# A nanobody against methionine–tRNA ligase

Methionine–tRNA ligase is the enzyme that attaches methionine to its transfer RNA. The site considered here combines short stretches of strand with neighbouring loops, one of them rich in lysine.

Target sequence: MATYEDFAALDIRVALVKEVERIPKSKKLYRLKVDLGGEERTVVAGLAERYGERELLGKKVVVLANLEPRTIMGVRSEGMLLAVEDGAVLTPERDVRAGARVR

Starting nanobody: EVQLVESGGGLVQPGRSLTLSCAASGFLLEELQTTWYRQAPGKQRELVAFIAGSVTKYADSVKGRFTISRDNAKNSIYLQMNSLRPEDTALYYCAASESWWVTKPSGVDYWGQGTQVTVSS

The two are predicted to dock like this:
């Protein structure tokens, strides 16, 4: 069972997608530049089977911001975009600022 | 070009051990989730074990008997299968996913061709 303290350790925020680029050689990976409210990050996400670049550009998404960075297909990812297992992204139902924290 | 090549399958008696290997080319296995699946005759492919970063997960039916490992220098993963049973008989597939925490075959991005394991007396 997860504890409240486990959840409290996670930095989950709404982010605004500023740039979208396919990662060469990958089947479904995008390199995204996202705005976390005064801070920008590169995040790699496997969304290309479900989303085109124009659909993602300007979209507000949900990012786990304090996940240990990892390299995937040669690109450093500094967070994890949250999506359901079929690839649909999570997005706030109402308009909120980039950087708003999920609690 | 991404390729996964399994080896090490064979016919073994119940209670014996076998090691499967999967060598990858075209990408670094350490950067993806890598998974062993198996498919018994007449059944769907099912997850056996995966490794993603430092995290491993096992199907309940093999936990304690099978061990997945990764050798980054050889760009390979292995499945050590101990205490084999007739119900472990299946075609075993090496798989890789660009997403993590993939358990269903539909989430797999790259498949090997499979290696047969047959457990019978």
């Amino acid at each position: 069972m997860a504890t409240y303290e486990d959840f409290a350790a996670l930095d989950i925020r709404v982010a605004l997608v500023k740039e979208v680029e396919r990662i060469p050689k990958s089947k479904k990976l995008y390199r995204l530049k996202v705005d976390l409210g005064g801070e920008e990050r590169t995040v790699v996400a496997g969304l290309a089977e479900r989303y085109g670049e124009r659909e993602l550009l300007g979209k507000k998404v949900v990012v786990l911001a304090n996940l240990e960075p990892r390299t995937i297909m040669g690109v450093r990812s500094e967070g994890m975009l949250l999506a359901v297992e079929d690839g649909a992204v999570l997005t706030p139902e109402r308009d909120v600022r980039a950087g708003a924290r999920v609690r | 070009e991404v390729q996964l090549v399994e080896s090490g399958g064979g016919l073994v008696q119940p209670g014996r051990s076998l090691t499967l290997s999967c060598a990858a080319s075209g990408f670094l296995l350490e950067e993806l989730q890598t998974t062993w699946y198996r498919q018994a005759p007449g059944k769907q492919r099912e997850l056996v074990a995966f490794i993603a970063g430092s995290v491993t997960k096992y199907a309940d039916s093999v936990k304690g008997r099978f061990t997945i490992s990764r050798d980054n220098a050889k760009n390979s993963i292995y499945l050590q299968m101990n205490s084999l049973r007739p119900e472990d008989t299946a075609l075993y597939y090496c798989a890789a996913s660009e997403s993590w925490w993939v358990t269903k075959p539909s989430g797999v991005d790259y498949w090997g061709q499979g290696t047969q394991v047959t457990v019978s007396s």

Residues are numbered sequentially along each chain, without an antibody numbering scheme. At the start, the binder's CDR1 lies against target residues T71 to G74, while CDR3 meets S26 to L29 and also reaches R70, M73 and E85. All structures and binding outcomes here are computed predictions, and none is a measurement. Each variant is made from the incumbent, the best design so far, and compared with it.

## 1. W100->Y

In the binder's CDR3, W100 rests against target R70. The binder with W100->Y is predicted to bind about as avidly as the incumbent, which stays in place. Tyrosine preserves the packing and adds a hydrogen bond to R70, but that bond apparently brings little net benefit.

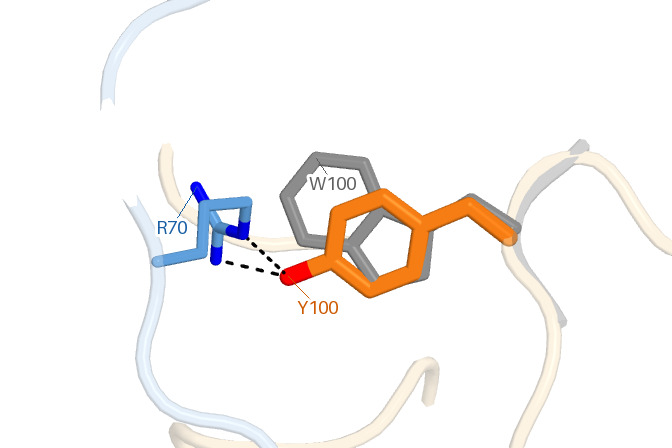
W100->Y beside target R70, with the old side chain in gray, the new one in orange and the target in blue. These views use one predicted model apiece and draw its polar contacts as dashes; the description keeps to bonds found in a majority of the models.

## 2. E98->T

E98 in CDR3 fits against target S26, K27, K28, L29 and M73, and hydrogen-bonds to the backbone of K27 and K28. If E98->T goes ahead, the incumbent is expected to remain by far the better binder. The variant cannot be placed reliably on the target. A short, branched, neutral threonine probably cannot reproduce glutamate's hold on the loop backbone.

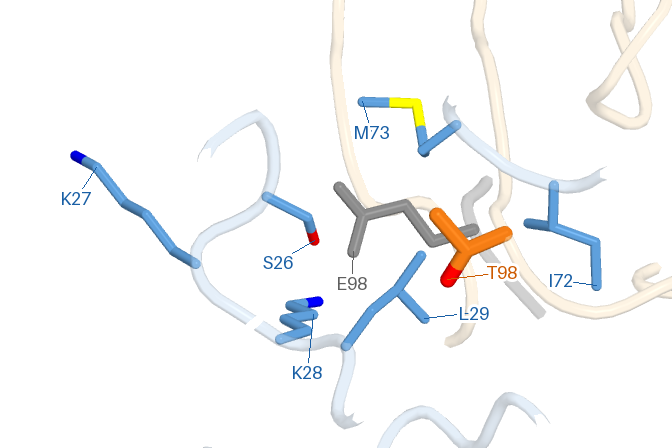
E98->T with target S26 to L29, I72 and M73.

## 3. Y110->N

Y110 in CDR3 lies against target K27 and M73. With Y110->N in place, predicted binding is far weaker than for the incumbent. Asparagine only grazes K27, and binder E98 loses its contact with M73. The aromatic ring likely offers the lysine's hydrocarbon stem a broad surface that a small amide lacks.

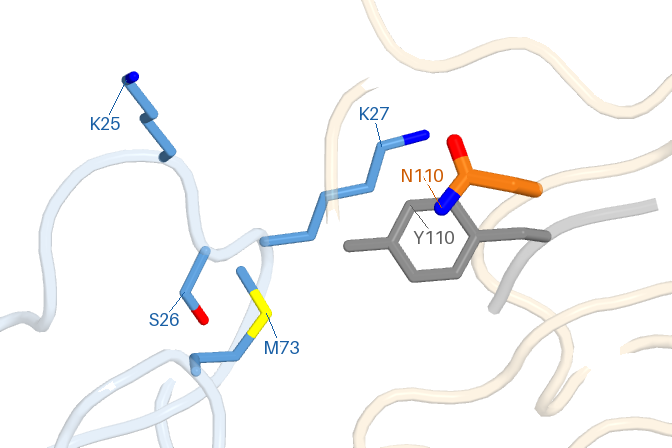
Y110->N with target K25, S26, K27 and M73.

## 4. Y110->D

An acid now replaces the same tyrosine, which contacts target K27 and M73. The prediction for Y110->D on the binder: binding down against the incumbent. Aspartate forms a salt bridge with K27, while binder F27 and E98 both lose contact with M73. Charge pairing may explain why the setback is smaller than with asparagine, though it does not seem to make up for the ring.

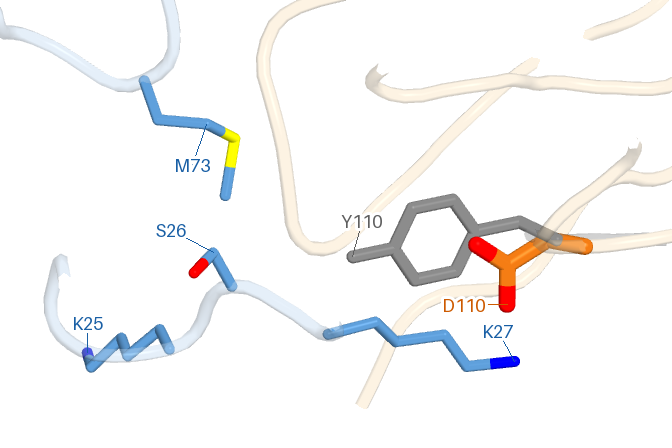
Y110->D with target K25, S26, K27 and M73.

## 5. G107->Q

G107 in CDR3 makes only glancing contact with target K28. The binder is modified through G107->Q, and its predicted affinity holds steady, so glycine stays. Glutamine reaches the backbone of target E85 with a hydrogen bond. The cost of ordering a flexible side chain and stripping its water may cancel the gain.

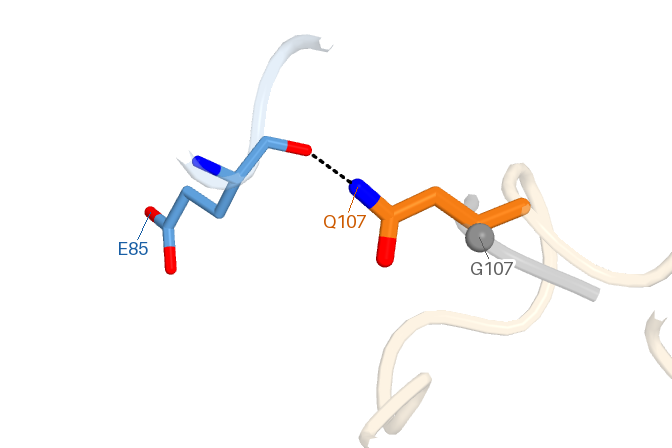
G107->Q beside target E85.

## 6. S99->E

S99 in CDR3 hydrogen-bonds to target K28. The S99->E substitution does essentially nothing to computed binding, and the incumbent stands. Glutamate instead lies against target G46 and bonds to its backbone, while binder F27 and E98 lose contact with target M73. The gains and losses plausibly balance.

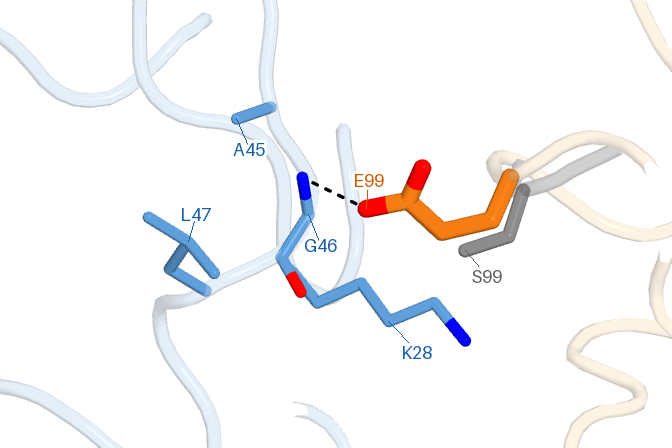
S99->E with target K28, A45, G46 and L47.

## 7. E98->D

This substitution shortens binder E98, which nestles against target S26 to L29 and M73 and bonds to the backbone of K27 and K28. The binder with E98->D is expected to bind far less avidly than the incumbent. No dependable bound arrangement emerges. Since aspartate keeps the charge but has one methylene fewer, reach appears to matter as the carboxylate approaches the backbone.

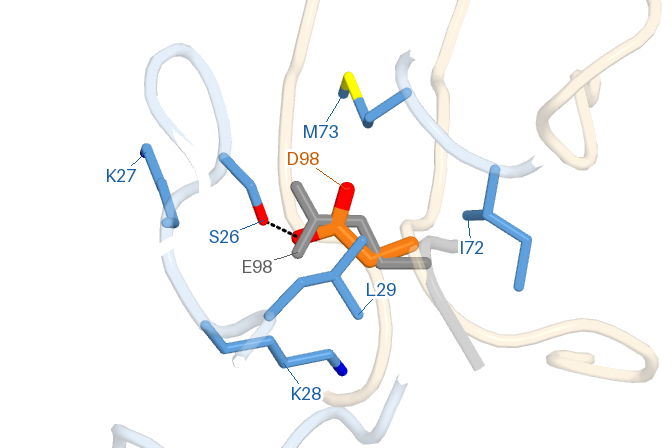
E98->D with target S26 to L29, I72 and M73.

## 8. W100->P

Proline replaces the CDR3 tryptophan that leans on target R70. If W100->P goes ahead, the incumbent is predicted to be outperformed, so this variant takes its place. Proline makes no persistent contact with the target in this model, and contacts therefore do not explain the gain. Its ring restricts the backbone and may favor a suitable CDR3 shape in a way that neither tryptophan nor tyrosine does.

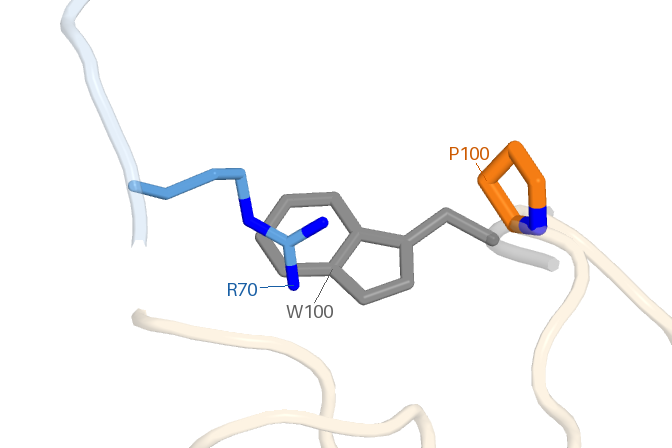
W100->P beside target R70.

## 9. D109->N

D109 in CDR3 lies against target K28 and forms a salt bridge with it. It also makes a backbone hydrogen bond with target K27 and sits near the like charge of target E49. With D109->N in place, modelled binding is much weaker than for the incumbent. The variant's position on the target is uncertain. Asparagine is similar in size but neutral, which suggests that attraction to K28 outweighs any repulsion from E49.

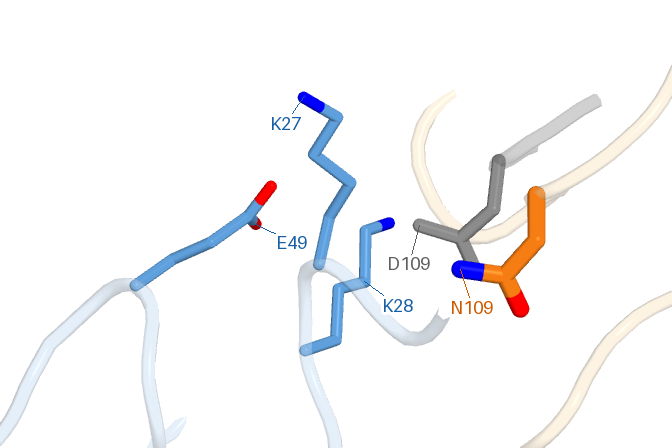
D109->N with target K27, K28 and E49.

## 10. E31->Y

E31 in CDR1 runs along target T71 and I72 and hydrogen-bonds to the backbone of M73 and G74. The prediction for E31->Y on the binder: binding sharply down against the incumbent. No trustworthy complex is obtained. A bulky phenol is probably a poor stand-in for a slender side chain whose carboxylate can accept hydrogen bonds from successive backbone amides.

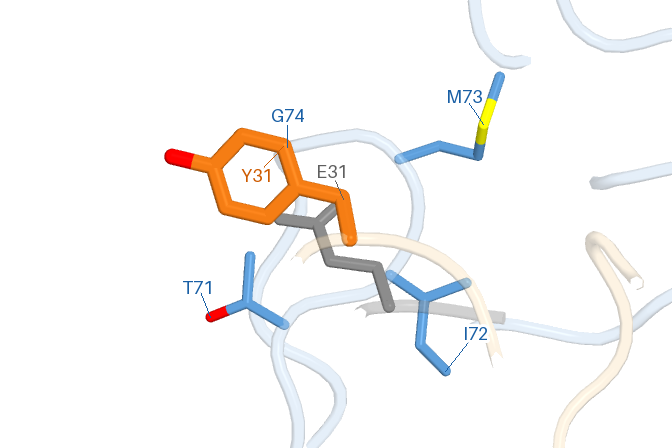
E31->Y with target T71, I72, M73 and G74.

## 11. S99->N

Binder S99, now next to proline, still hydrogen-bonds to target K28. The binder is modified through S99->N, and its predicted affinity rises. The new incumbent carries both N99 and P100.

Asparagine settles against target G46 and hydrogen-bonds to its backbone. Glutamate makes similar contacts in variant 6 without a gain, so reaching G46 is not the whole explanation. A compact, neutral amide may fit with less disturbance, although the two substitutions also have different neighbours at binder position 100.

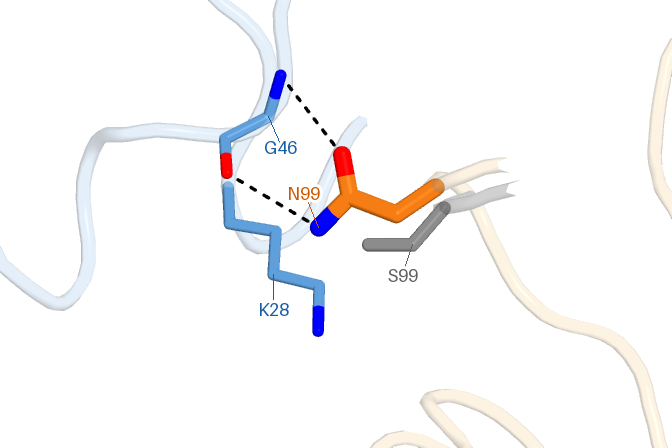
S99->N with target K28 and G46.

## 12. D109->R

This substitution reverses the charge of binder D109, which pairs with target K28, makes a backbone hydrogen bond with K27 and lies near E49. What D109->R does to predicted binding, relative to the incumbent, is reduce it greatly. Its new contacts cannot be assigned with confidence. Like asparagine, arginine removes the acidic partner of K28, and it probably adds repulsion from the lysine-rich loop.

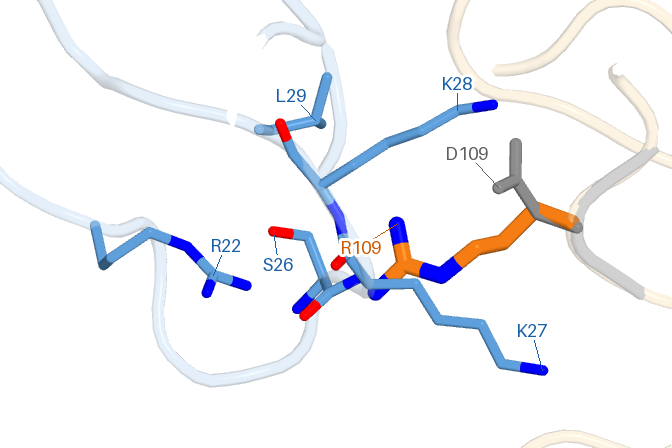
D109->R laid onto the earlier design's pose, with target R22 and S26 to L29.

## 13. N99->M

The incumbent's N99 sits against target G46 and bonds to its backbone. The binder with N99->M is expected to bind less avidly than the incumbent. Methionine still touches G46, but the hydrogen bond disappears, as does the salt bridge between binder K104 and target E85. Serine, glutamate and asparagine all hydrogen-bond to the target from this position, so a polar group seems preferable to packing alone.

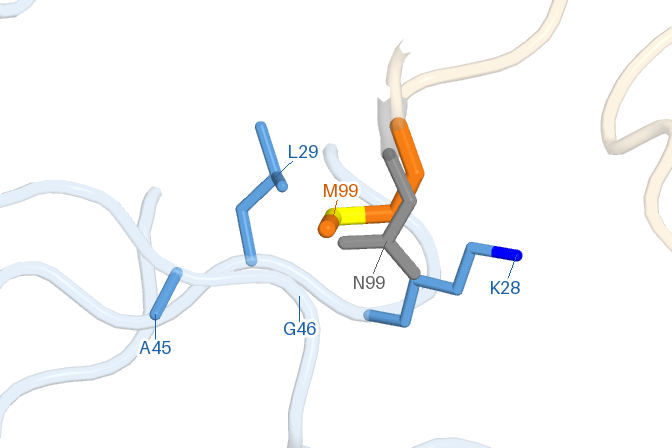
N99->M with target K28, L29, A45 and G46.

## 14. E98->Q

In the present incumbent, E98 contacts target S26 to L29 and retains its bonds to the backbone of K27 and K28. If E98->Q goes ahead, the incumbent is predicted to be much the better binder. The variant has no well-defined placement on the target. Glutamine keeps the length without the charge, whereas aspartate keeps the charge without the length. Together with threonine, they suggest that this loop needs both.

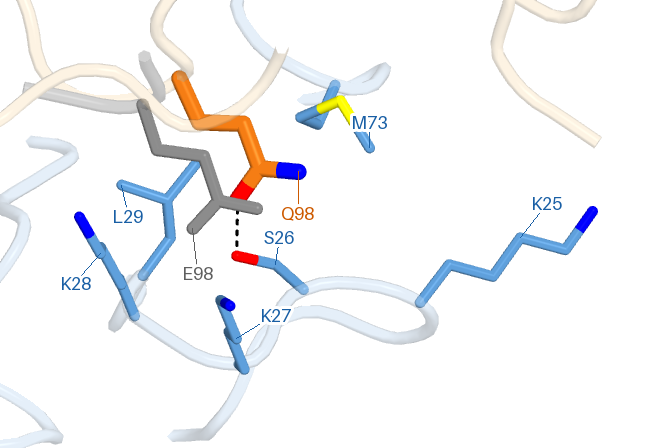
E98->Q with target K25 to L29 and M73.

## 15. Y110->S

Binder Y110 at this stage rests on target K27 alone. With Y110->S in place, computed binding is far weaker than for the incumbent. No reliable binding geometry is found. Serine retains a hydroxyl but gives up the ring, so all three replacements at this position point to the value of a large surface against K27.

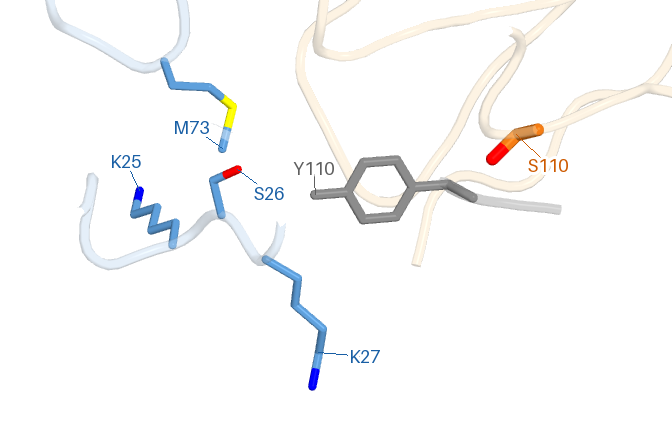
Y110->S with target K25, S26, K27 and M73.

## 16. E31->D

Binder E31 lies along target T71 and I72, bonding to the backbone of M73 and G74. The prediction for E31->D on the binder: binding down against the incumbent. Aspartate preserves the packing and the bond to M73 but loses the bond to G74, probably for lack of reach. Keeping a carboxylate may be why it fares less badly than tyrosine.

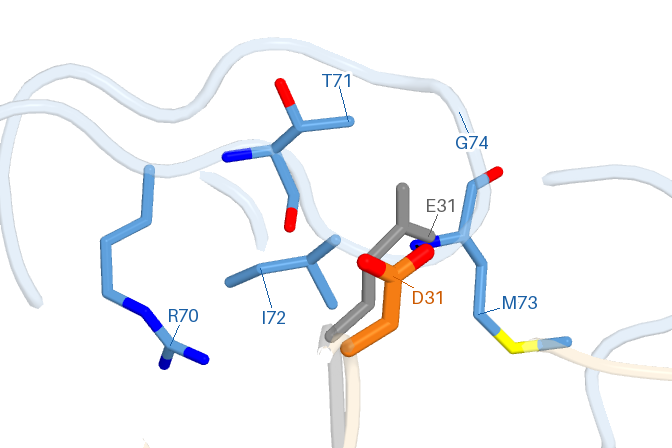
E31->D with target R70 to G74.

## 17. W101->F

W101 in CDR3 has no lasting contact with the target. The binder is modified through W101->F, and its predicted affinity rises, making this variant the incumbent. Phenylalanine only brushes target M80, too little to explain the gain. The smaller ring may let CDR3 settle more comfortably, an idea consistent with neighbouring binder P100 now resting on M80.

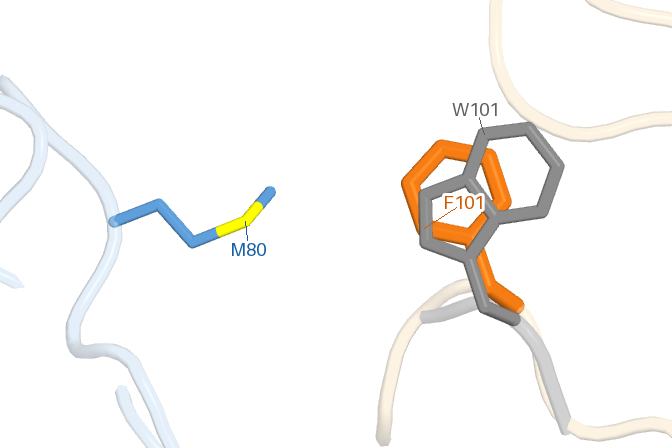
W101->F beside target M80.

## The resulting design

The best design overall is variant 17, which carries S99->N, W100->P and W101->F. It is predicted to bind far better than the starting nanobody, and its interface is modelled with confidence.

Final sequence: EVQLVESGGGLVQPGRSLTLSCAASGFLLEELQTTWYRQAPGKQRELVAFIAGSVTKYADSVKGRFTISRDNAKNSIYLQMNSLRPEDTALYYCAASENPFVTKPSGVDYWGQGTQVTVSS

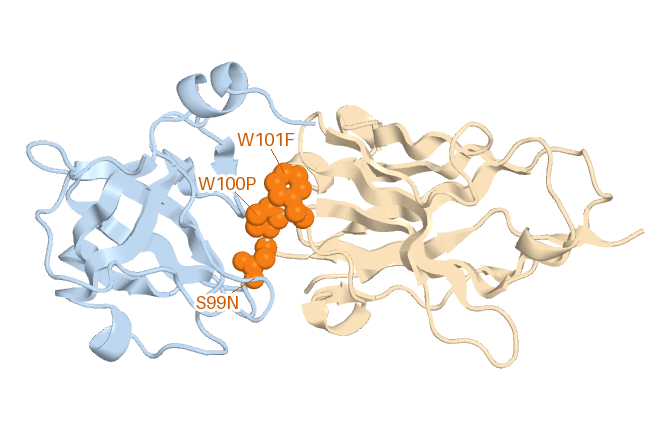
The whole final complex, with the target in pale blue, the binder in pale orange and the side chains changed by S99->N, W100->P and W101->F as orange spheres.

## What this target wants from a binder

The predictions favor precisely placed acidic side chains. Binder E98 engages the backbone of target K27 and K28, and binder E31 that of M73 and G74, and both appear to need the full length of glutamate. Binder D109 supplies a negative partner for target K28, while binder Y110 lays an aromatic ring against K27. Binder L32 on target M73 and the salt bridge from binder K104 to target E85 complete the interface, although no variant tests them directly.

Within CDR3, the predictions favor a compact polar amide at position 99 against target G46, proline at 100 near target M80, and phenylalanine over tryptophan at 101. The last two preferences may owe more to loop shape than to direct contact.

They disfavor shortening either glutamate, removing the negative charge at binder position 98 or 109, and placing tyrosine at 31, methionine at 99 or a small polar residue at 110. An extra hydrogen bond, such as that from binder Y100 or Q107, is not by itself enough to improve predicted binding.